Side-chain swaps in an antibody Fv against an Arthrobacter VapC toxin

The target was a VapC family toxin from a type II toxin-antitoxin system of Arthrobacter.

Target sequence: MIYVDTSALAKIIVPERESEQLRRFFGTTENDRLATSHLTVVELHRTALRHPQVALTQTIASVLSHLNTTAMTQEIVNRAAALKPAALRALDAIHVATALEIRADLLVTYDRRMVEACQANNLEVVSPGAS

Starting Fv, with the heavy and light chains each numbered sequentially: VH: EVQLQQSGPELVQPGASVKISCKTSGYNLIFVIMHWVKQSHGKSLEWIGGIFTVAGITSYKQSFKDKATLTVDKSSSTAYMELNSLTSEDSAVYYCATDLTDYWGQGTLVTVSA VL: DILLTQSPAILSVSPGERVSFSCRASQSISDYLHWFQQRINGSPRLLIEYASESVSGIPSRFSGSGSGTDFTLTINSVESEDIADYYCQQTYEKPYTFGSGTKLEIK

A model of the two together, with the target as the first chain:
């Protein structure tokens, strides 16, 4: 199970240099289920409001149709509220808590704070193409 | 192991159409840009266009806009290129490739005979 | 369209020699230049990406250098299996383009 956060899905939707390596990563990661949060749906569509193109909205819908979108259950909310470190932002805490609650083997992100939060909580994390 | 398996050689008459398939295995075709490349006899490689598989969005080199049509069937992990109104100038080997810097198919020879 | 000019058209060398392939772009393409090998009856195979970055599974005798308009692929000790055509490709802007190729022959 691979959890994919908003920053990673944004690179699939709006190509950047890392997007090629990210697409390669997903292409060669066979049979793994992809998951994200209902929060991701909100964040991507909020990003699309800043780029009002019809093709962008359709692309977001197409991408999200290939992921299992996890609801923010009370268990996820409670876990997010207690996550270390204390400086972790609320939205980042929800992503990490969701990944932990669904027992994801790996989280894919390009947000440095998310990487740190995953490390602090013993969650494997990758950012293909970044260094 | 990743493989891009293309359909076999085509011998066709001028004016016909041909549809070349590129089936992927060992590689998830979900977020790929599938590119198509022409190699004329004895020489150069020429980019035809690409398709972003998840959205079906295509881009073409201008000279191929009315010649080639790119499609994808995600359920079968197969990309297609259709070439229409064939002439002897279309005789070439055609390749599919993921993201151009990744995996390439074995090529499909198209021969247009008078 | 960005023209890539490869020179020379044919290189003929002995085994163990060092050989260099030239690719020149008609405008700056930063480091968005890639090198491919194509053996007889084979598909193109990526050797070097982004001018100088190594590719997994490619022998270390292959290296690339350059930026902007002038790019070089080098084989530091040619082996018999290196008999092939070599192409440069740019992905700086569409349409993506390839050079005309350099054929490597072994004496």
């Amino acid at each position: 199970m691979i959890y994919v956060d908003t920053s990673a899905l944004a690179k699939i939707i709006v190509p950047e240099r890392e997007s090629e390596q990210l697409r390669r990563f997903f292409g060669t990661t066979e049979n793994d289920r992809l998951a994200t949060s209902h929060l991701t749906v909100v964040e991507l569509h909020r990003t699309a409001l800043r780029h009002p193109q019809v093709a962008l909205t359709q692309t977001i819908a197409s991408v999200l149709s290939h992921l299992n979108t996890t609801a923010m259950t009370q268990e996820i909310v409670n876990r997010a509220a207690a996550l270390k470190p204390a400086a972790l932002r609320a939205l980042d805490a929800i992503h990490v808590a969701t990944a932990l609650e669904i027992r994801a083997d790996l989280l894919v992100t390009y947000d440095r704070r998310m990487v740190e939060a995953c490390q602090a909580n013993n969650l494997e994390v990758v950012s293909p193409g970044a260094s | 192991e990743v493989q891009l398996q293309q359909s076999g050689p085509e011998l066709v008459q001028p004016g016909a159409s041909v549809k070349i398939s590129c089936k992927t295995s060992g590689y998830n075709l979900i977020f790929v840009i599938m590119h198509w490349v022409k190699q004329s006899h004895g020489k150069s490689l020429e980019w035809i266009g690409g398709i972003f598989t998840v959205a079906g969005i295509t881009s073409y080199k201008q000279s191929f806009k009315d010649k080639a049509t790119l499609t994808v069937d995600k359920s079968s992990s197969t990309a297609y290129m259709e070439l229409n109104s064939l002439t002897s100038e279309d005789s070439a080997v055609y390749y599919c490739a993921t993201d151009l810097t990744d995996y390439w198919g074995q090529g499909t020879l198209v021969t247009v005979s008078a | 369209d960005i023209l890539l000019t490869q020179s020379p058209a044919i290189l003929s060398v002995s085994p163990g020699e060092r050989v260099s392939f030239s690719c020149r772009a008609s405008q700056s393409i930063s480091d968005y230049l890639h090198w491919f090998q194509q053996r007889i009856n084979g598909s193109p195979r990526l050797l070097i990406e982004y001018a100088s970055e190594s590719v997994s599974g490619i022998p270390s005798r292959f290296s690339g250098s350059g930026s902007g308009t002038d790019f070089t692929l080098t084989i530091n000790s040619v082996e018999s299996e290196d008999i092939a055509d070599y192409y440069c490709q740019q992905t700086y802007e569409k349409p993506y383009t390839f050079g005309s190729g350099t054929k490597l022959e072994i004496k």

All structures and binding outcomes here were computational estimates, and none was measured.

The first step was light Y50D in CDR-L2, where the tyrosine lay against target Arg17 and hydrogen-bonded to target Glu20. Predicted binding was far weaker, and the starting design was kept. The variant could not be placed reliably, so its contacts were unknown. Aspartate probably gave up the ring's packing while bringing a negative charge close to Glu20.

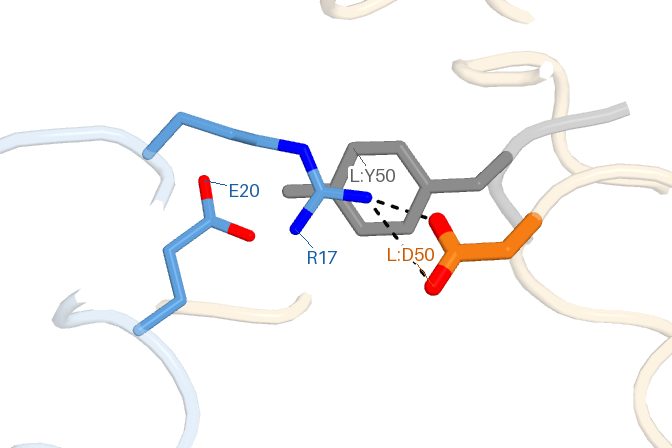
Light Y50D with target Arg17 and Glu20, showing the old side chain in gray, the new one in orange and target residues in blue. Dashes in these pictures mark polar contacts in a single prediction; the text counts only contacts that most of the models share.

Heavy I57L changed a CDR-H2 isoleucine that only grazed target Thr59. The modelled interaction stayed about the same, and the swap was dropped. Leucine grazed Thr59 too, suggesting that the branching of this peripheral side chain mattered little.

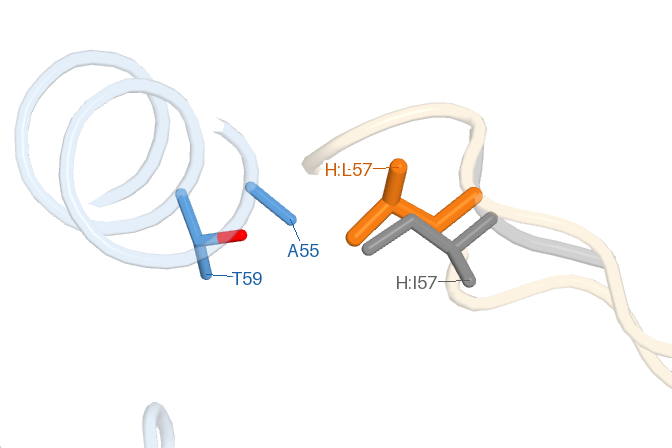
Heavy I57L with target Ala55 and Thr59.

In CDR-H1, heavy V32N replaced a valine in faint contact with target Arg23. Predicted binding hardly moved, so the starting design remained the best design so far. Asparagine touched Arg23 just as faintly. Heavy Phe31 traded packing on Arg23 for target His66, heavy Ala55 met target Thr59, and heavy Asp99 came near the like charge of target Glu20. These gains and costs may have cancelled.

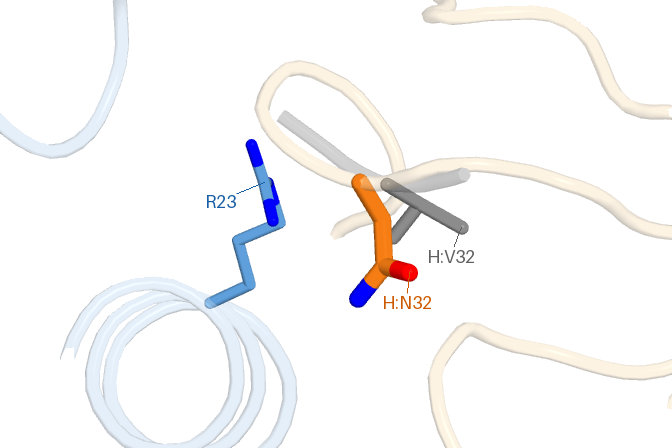
Heavy V32N with target Arg23.

The next step paired heavy V32N with heavy L100G. Val32 barely reached target Arg23, and Leu100 in CDR-H3 had no consistent target contact. The modelled interaction got stronger, and both swaps were carried forward. Asn32 now packed against Arg23, while Gly100 brushed target Glu20 and Arg24. Heavy Phe31 exchanged its packing on Arg23 for a backbone hydrogen bond, and the contacts with target His66 and Thr59 appeared again. Since V32N alone had been neutral, the gain seemed to need L100G, either by itself or together with Asn32. Removing the leucine may have let the loops settle closer to the target helix.

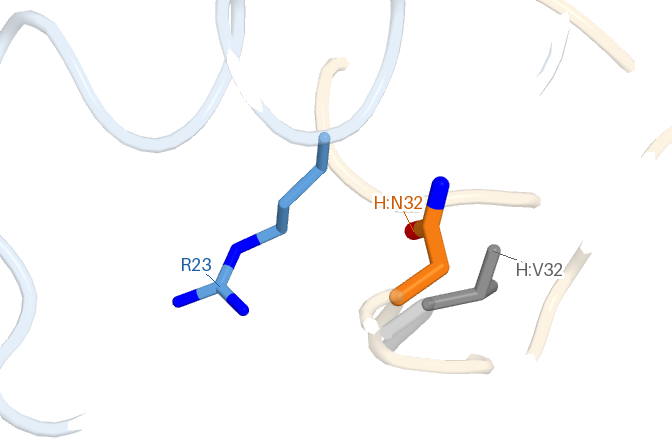
Heavy V32N, one of the paired swaps, with target Arg23.

Heavy D99G removed a CDR-H3 aspartate that packed and formed a salt bridge with target Arg23, and also sat near target Glu20. Predicted binding was stronger, making this the best design so far. Gly99 only skimmed Glu20, but the backbone of heavy Gly100 gained hydrogen bonds to Glu20 and target Arg24, while light Tyr50 lost its bond to Glu20. Relief of charge repulsion and a closer backbone approach probably outweighed the lost salt bridge.

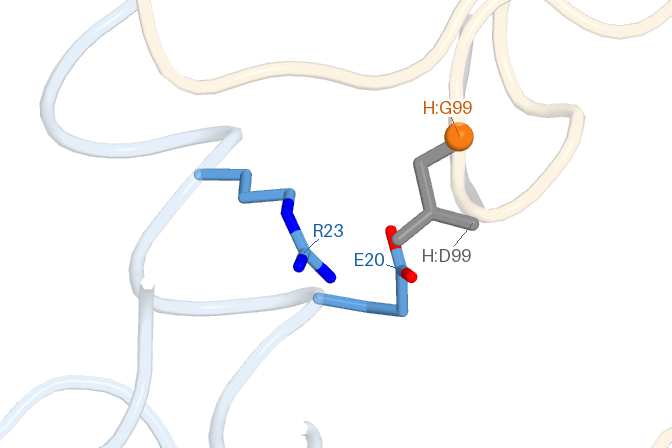
Heavy D99G with target Glu20 and Arg23.

Heavy Y27R and light E49N were then tried together. Tyr27 in CDR-H1 rested on target Gly27, and the framework residue Glu49 made a hydrogen bond to target Gln21 and a salt bridge to target Arg24. The modelled interaction got far weaker, and neither swap was kept. Arg27 bonded to the Gly27 backbone and lay against target Thr28, whereas Asn49 scarcely reached Arg24. Despite some new packing elsewhere, heavy Asn28 lost its backbone hydrogen bond and packing with Gly27, and heavy Asn32 came off target Arg23. The disturbed CDR-H1 and the missing salt bridge were both plausible causes, and this step could not separate them.

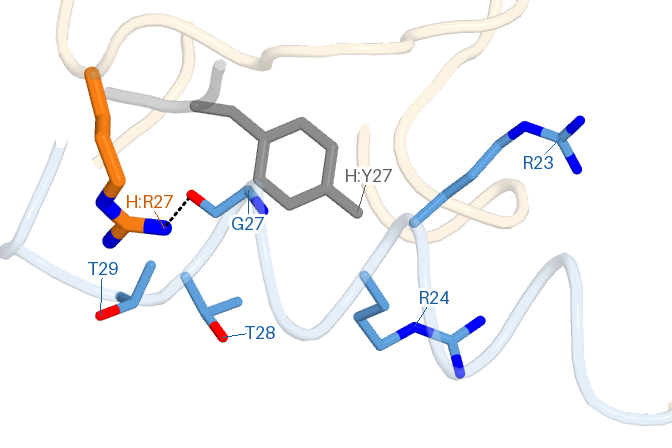
Heavy Y27R with target Arg23, Arg24, Gly27, Thr28 and Thr29.

Heavy N32T replaced the CDR-H1 asparagine that packed against target Arg23. There was no real change in predicted binding, and Asn32 stayed. Threonine made only a glancing contact with Arg23. The backbone hydrogen bond to target Arg24 moved from heavy Gly100 to Gly99, while heavy Tyr103 met target Thr28 and light Tyr32 met target Arg17, which may have made up for the looser packing.

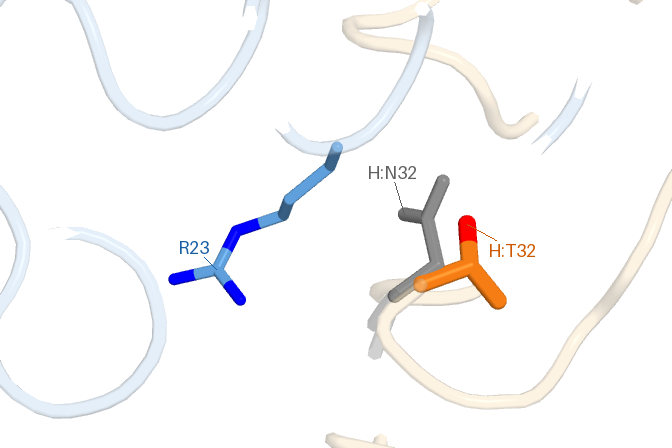
Heavy N32T with target Arg23.

Another step combined light Y32W with light E49D. Tyr32 in CDR-L1 lightly touched target Arg17, while Glu49 held target Gln21 and Arg24. Predicted binding was weaker, and the pair was discarded. Tryptophan packed against Arg17, but Asp49 made no lasting target contact. Heavy Asn32 also lost its packing on target Arg23, and heavy Gly100 its bond to Arg24. Aspartate, like asparagine earlier, was probably too short to do glutamate's job, although neither was tested alone and the tryptophan may have contributed.

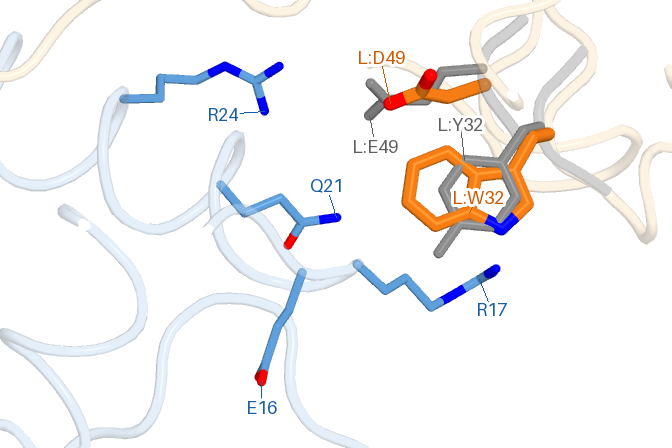
Light E49D and Y32W with target Glu16, Arg17, Gln21 and Arg24.

Heavy D102A changed a CDR-H3 aspartate that lay against target Arg24 and formed a salt bridge with it. The modelled interaction got stronger, and the swap joined the best design so far. Alanine kept the packing on Arg24. Heavy Gly99 gained a backbone hydrogen bond to that arginine as heavy Gly100 lost its bonds to the target. Heavy Asn32 also bonded to the backbone of target Arg23, and light Tyr32 packed against target Arg17. With light Glu49 already pairing with Arg24, a second carboxylate may have cost more to strip of water than it returned.

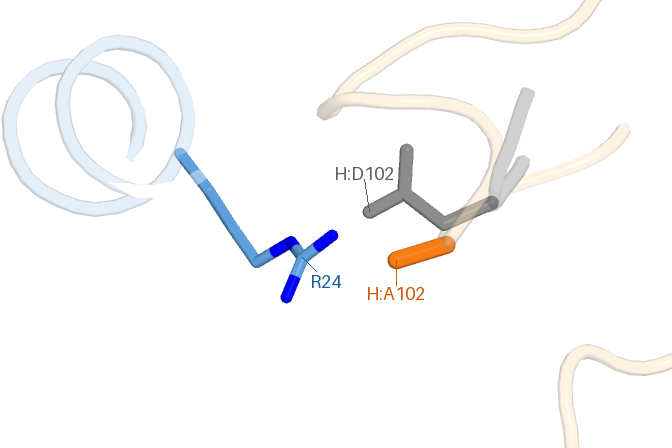
Heavy D102A with target Arg24.

Heavy G99Q put a side chain on the CDR-H3 glycine whose backbone bonded to target Arg24. Predicted binding was far weaker, so glycine was retained. Gln99 kept the bond and added packing on Arg24, and heavy Ile30 reached target Asn31, but light Glu49 and Tyr50 both lost their packing on target Gln21. Glycine had now outperformed both aspartate and glutamine, suggesting that a side chain here interfered with the fit against the helix.

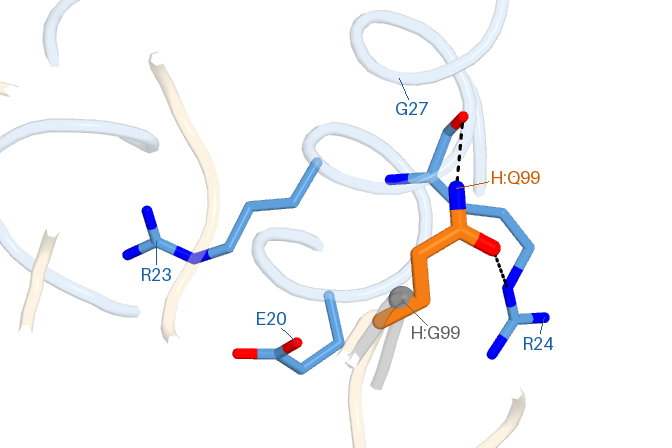
Heavy G99Q with target Glu20, Arg23, Arg24 and Gly27.

In CDR-H1, heavy Y27S replaced the tyrosine lying across target Gly27 and Thr28. The modelled interaction got much weaker, and the swap was rejected. Serine merely brushed target Gly27, Thr29 and Glu30. Heavy Asn28 lost its packing on Gly27, though heavy Gly100 regained a backbone bond to target Glu20. The ring probably covered the flat surface at Gly27 and steadied the loop, which would also fit the earlier result with arginine.

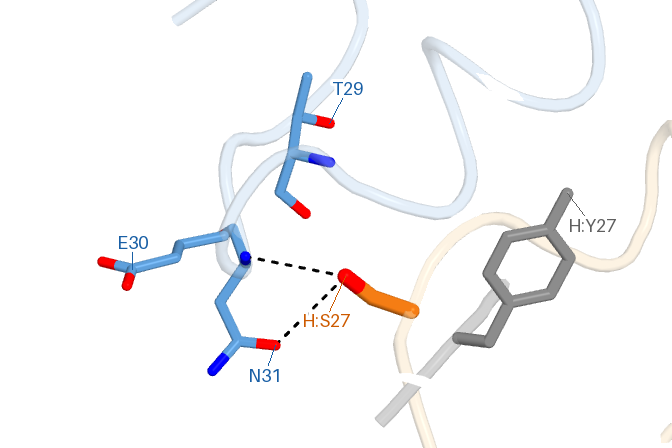
Heavy Y27S, with the old binder laid onto the new pose, beside target Thr29, Glu30 and Asn31.

Light D31Y exchanged a CDR-L1 aspartate that formed a salt bridge with target Arg17. This left predicted binding weaker, and Asp31 stayed. Tyrosine packed against Arg17, but that apparently did not make up for the lost charge pairing.

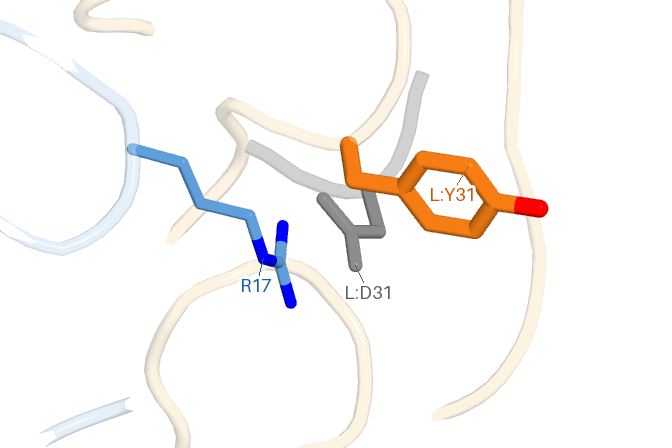
Light D31Y with target Arg17.

Heavy A55S added a hydroxyl to the CDR-H2 alanine resting on target Thr59. The modelled interaction was essentially unchanged, and alanine was kept. Serine made slight contact with Thr59 and target Ser62, so this edge of the site seemed to accept either small residue.

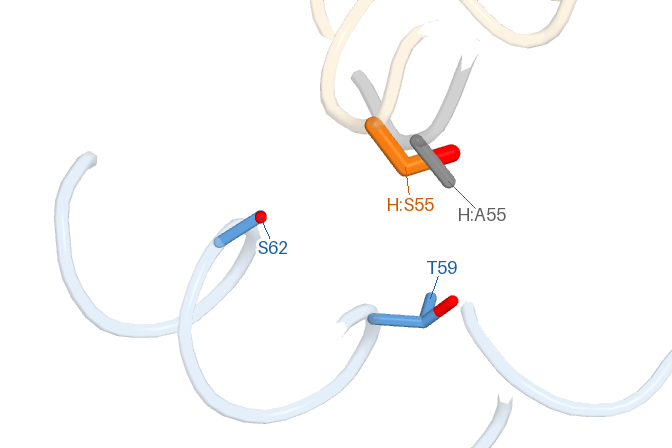
Heavy A55S with target Thr59 and Ser62.

Light D31E was paired with light K94D. Asp31 had its salt bridge to target Arg17, while Lys94 in CDR-L3 had no regular contact with the target. Predicted binding held about level, and neither swap was adopted. Glu31 preserved the salt bridge and added packing on Arg17, and Asp94 found no steady partner. Either acid appeared to serve at position 31.

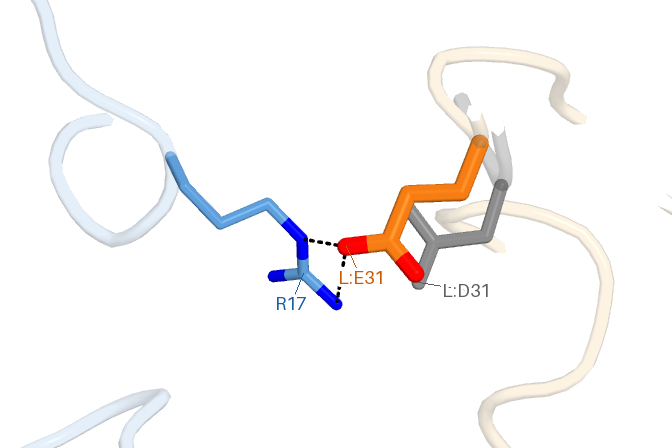
Light D31E with target Arg17.

The best design overall carried heavy V32N, D99G, L100G and D102A, with the light chain unchanged. Its predicted binding was far stronger than that of the starting design, and its interface was modelled with confidence.

Final Fv: VH: EVQLQQSGPELVQPGASVKISCKTSGYNLIFNIMHWVKQSHGKSLEWIGGIFTVAGITSYKQSFKDKATLTVDKSSSTAYMELNSLTSEDSAVYYCATGGTAYWGQGTLVTVSA VL: DILLTQSPAILSVSPGERVSFSCRASQSISDYLHWFQQRINGSPRLLIEYASESVSGIPSRFSGSGSGTDFTLTINSVESEDIADYYCQQTYEKPYTFGSGTKLEIK

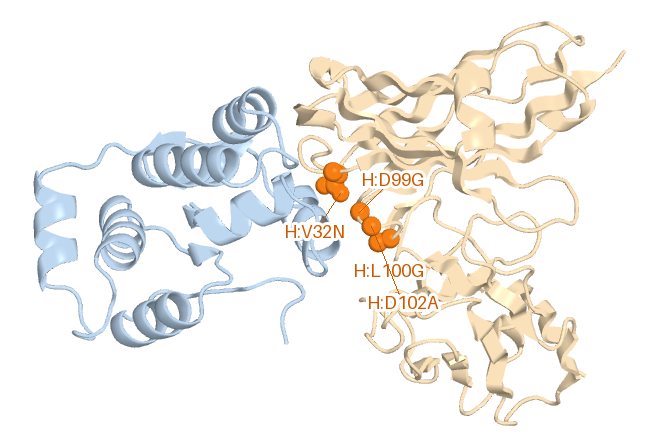
The final complex, with the target in pale blue, the binder in pale orange and the side chains that differ from the start as orange spheres.

The predictions favored a small, uncharged CDR-H3 against the target helix bearing Glu20, Arg23 and Arg24: glycine at heavy 99 and 100, leaving the backbone free to hydrogen-bond, and alanine at heavy 102. They favored acids on the light chain instead, with aspartate or glutamate at 31 for target Arg17 and probably the full reach of Glu49 for target Gln21 and Arg24. Tyrosine was preferred at heavy 27, over target Gly27 and Thr28, and at light 50, against Arg17 and Gln21. Heavy Ile30, Phe31, Phe52 and Val54 covered a largely hydrophobic target patch of Ile12, Phe26, Leu34, Val63 and His66, and light Glu53 paired with Arg17, though none of these was varied. Heavy 32, 55 and 57 tolerated the modest swaps tried. The predictions argued against trading either key tyrosine for a small polar residue, removing the charge at light 31 or adding bulk at heavy 99, and, less certainly, against shortening light Glu49.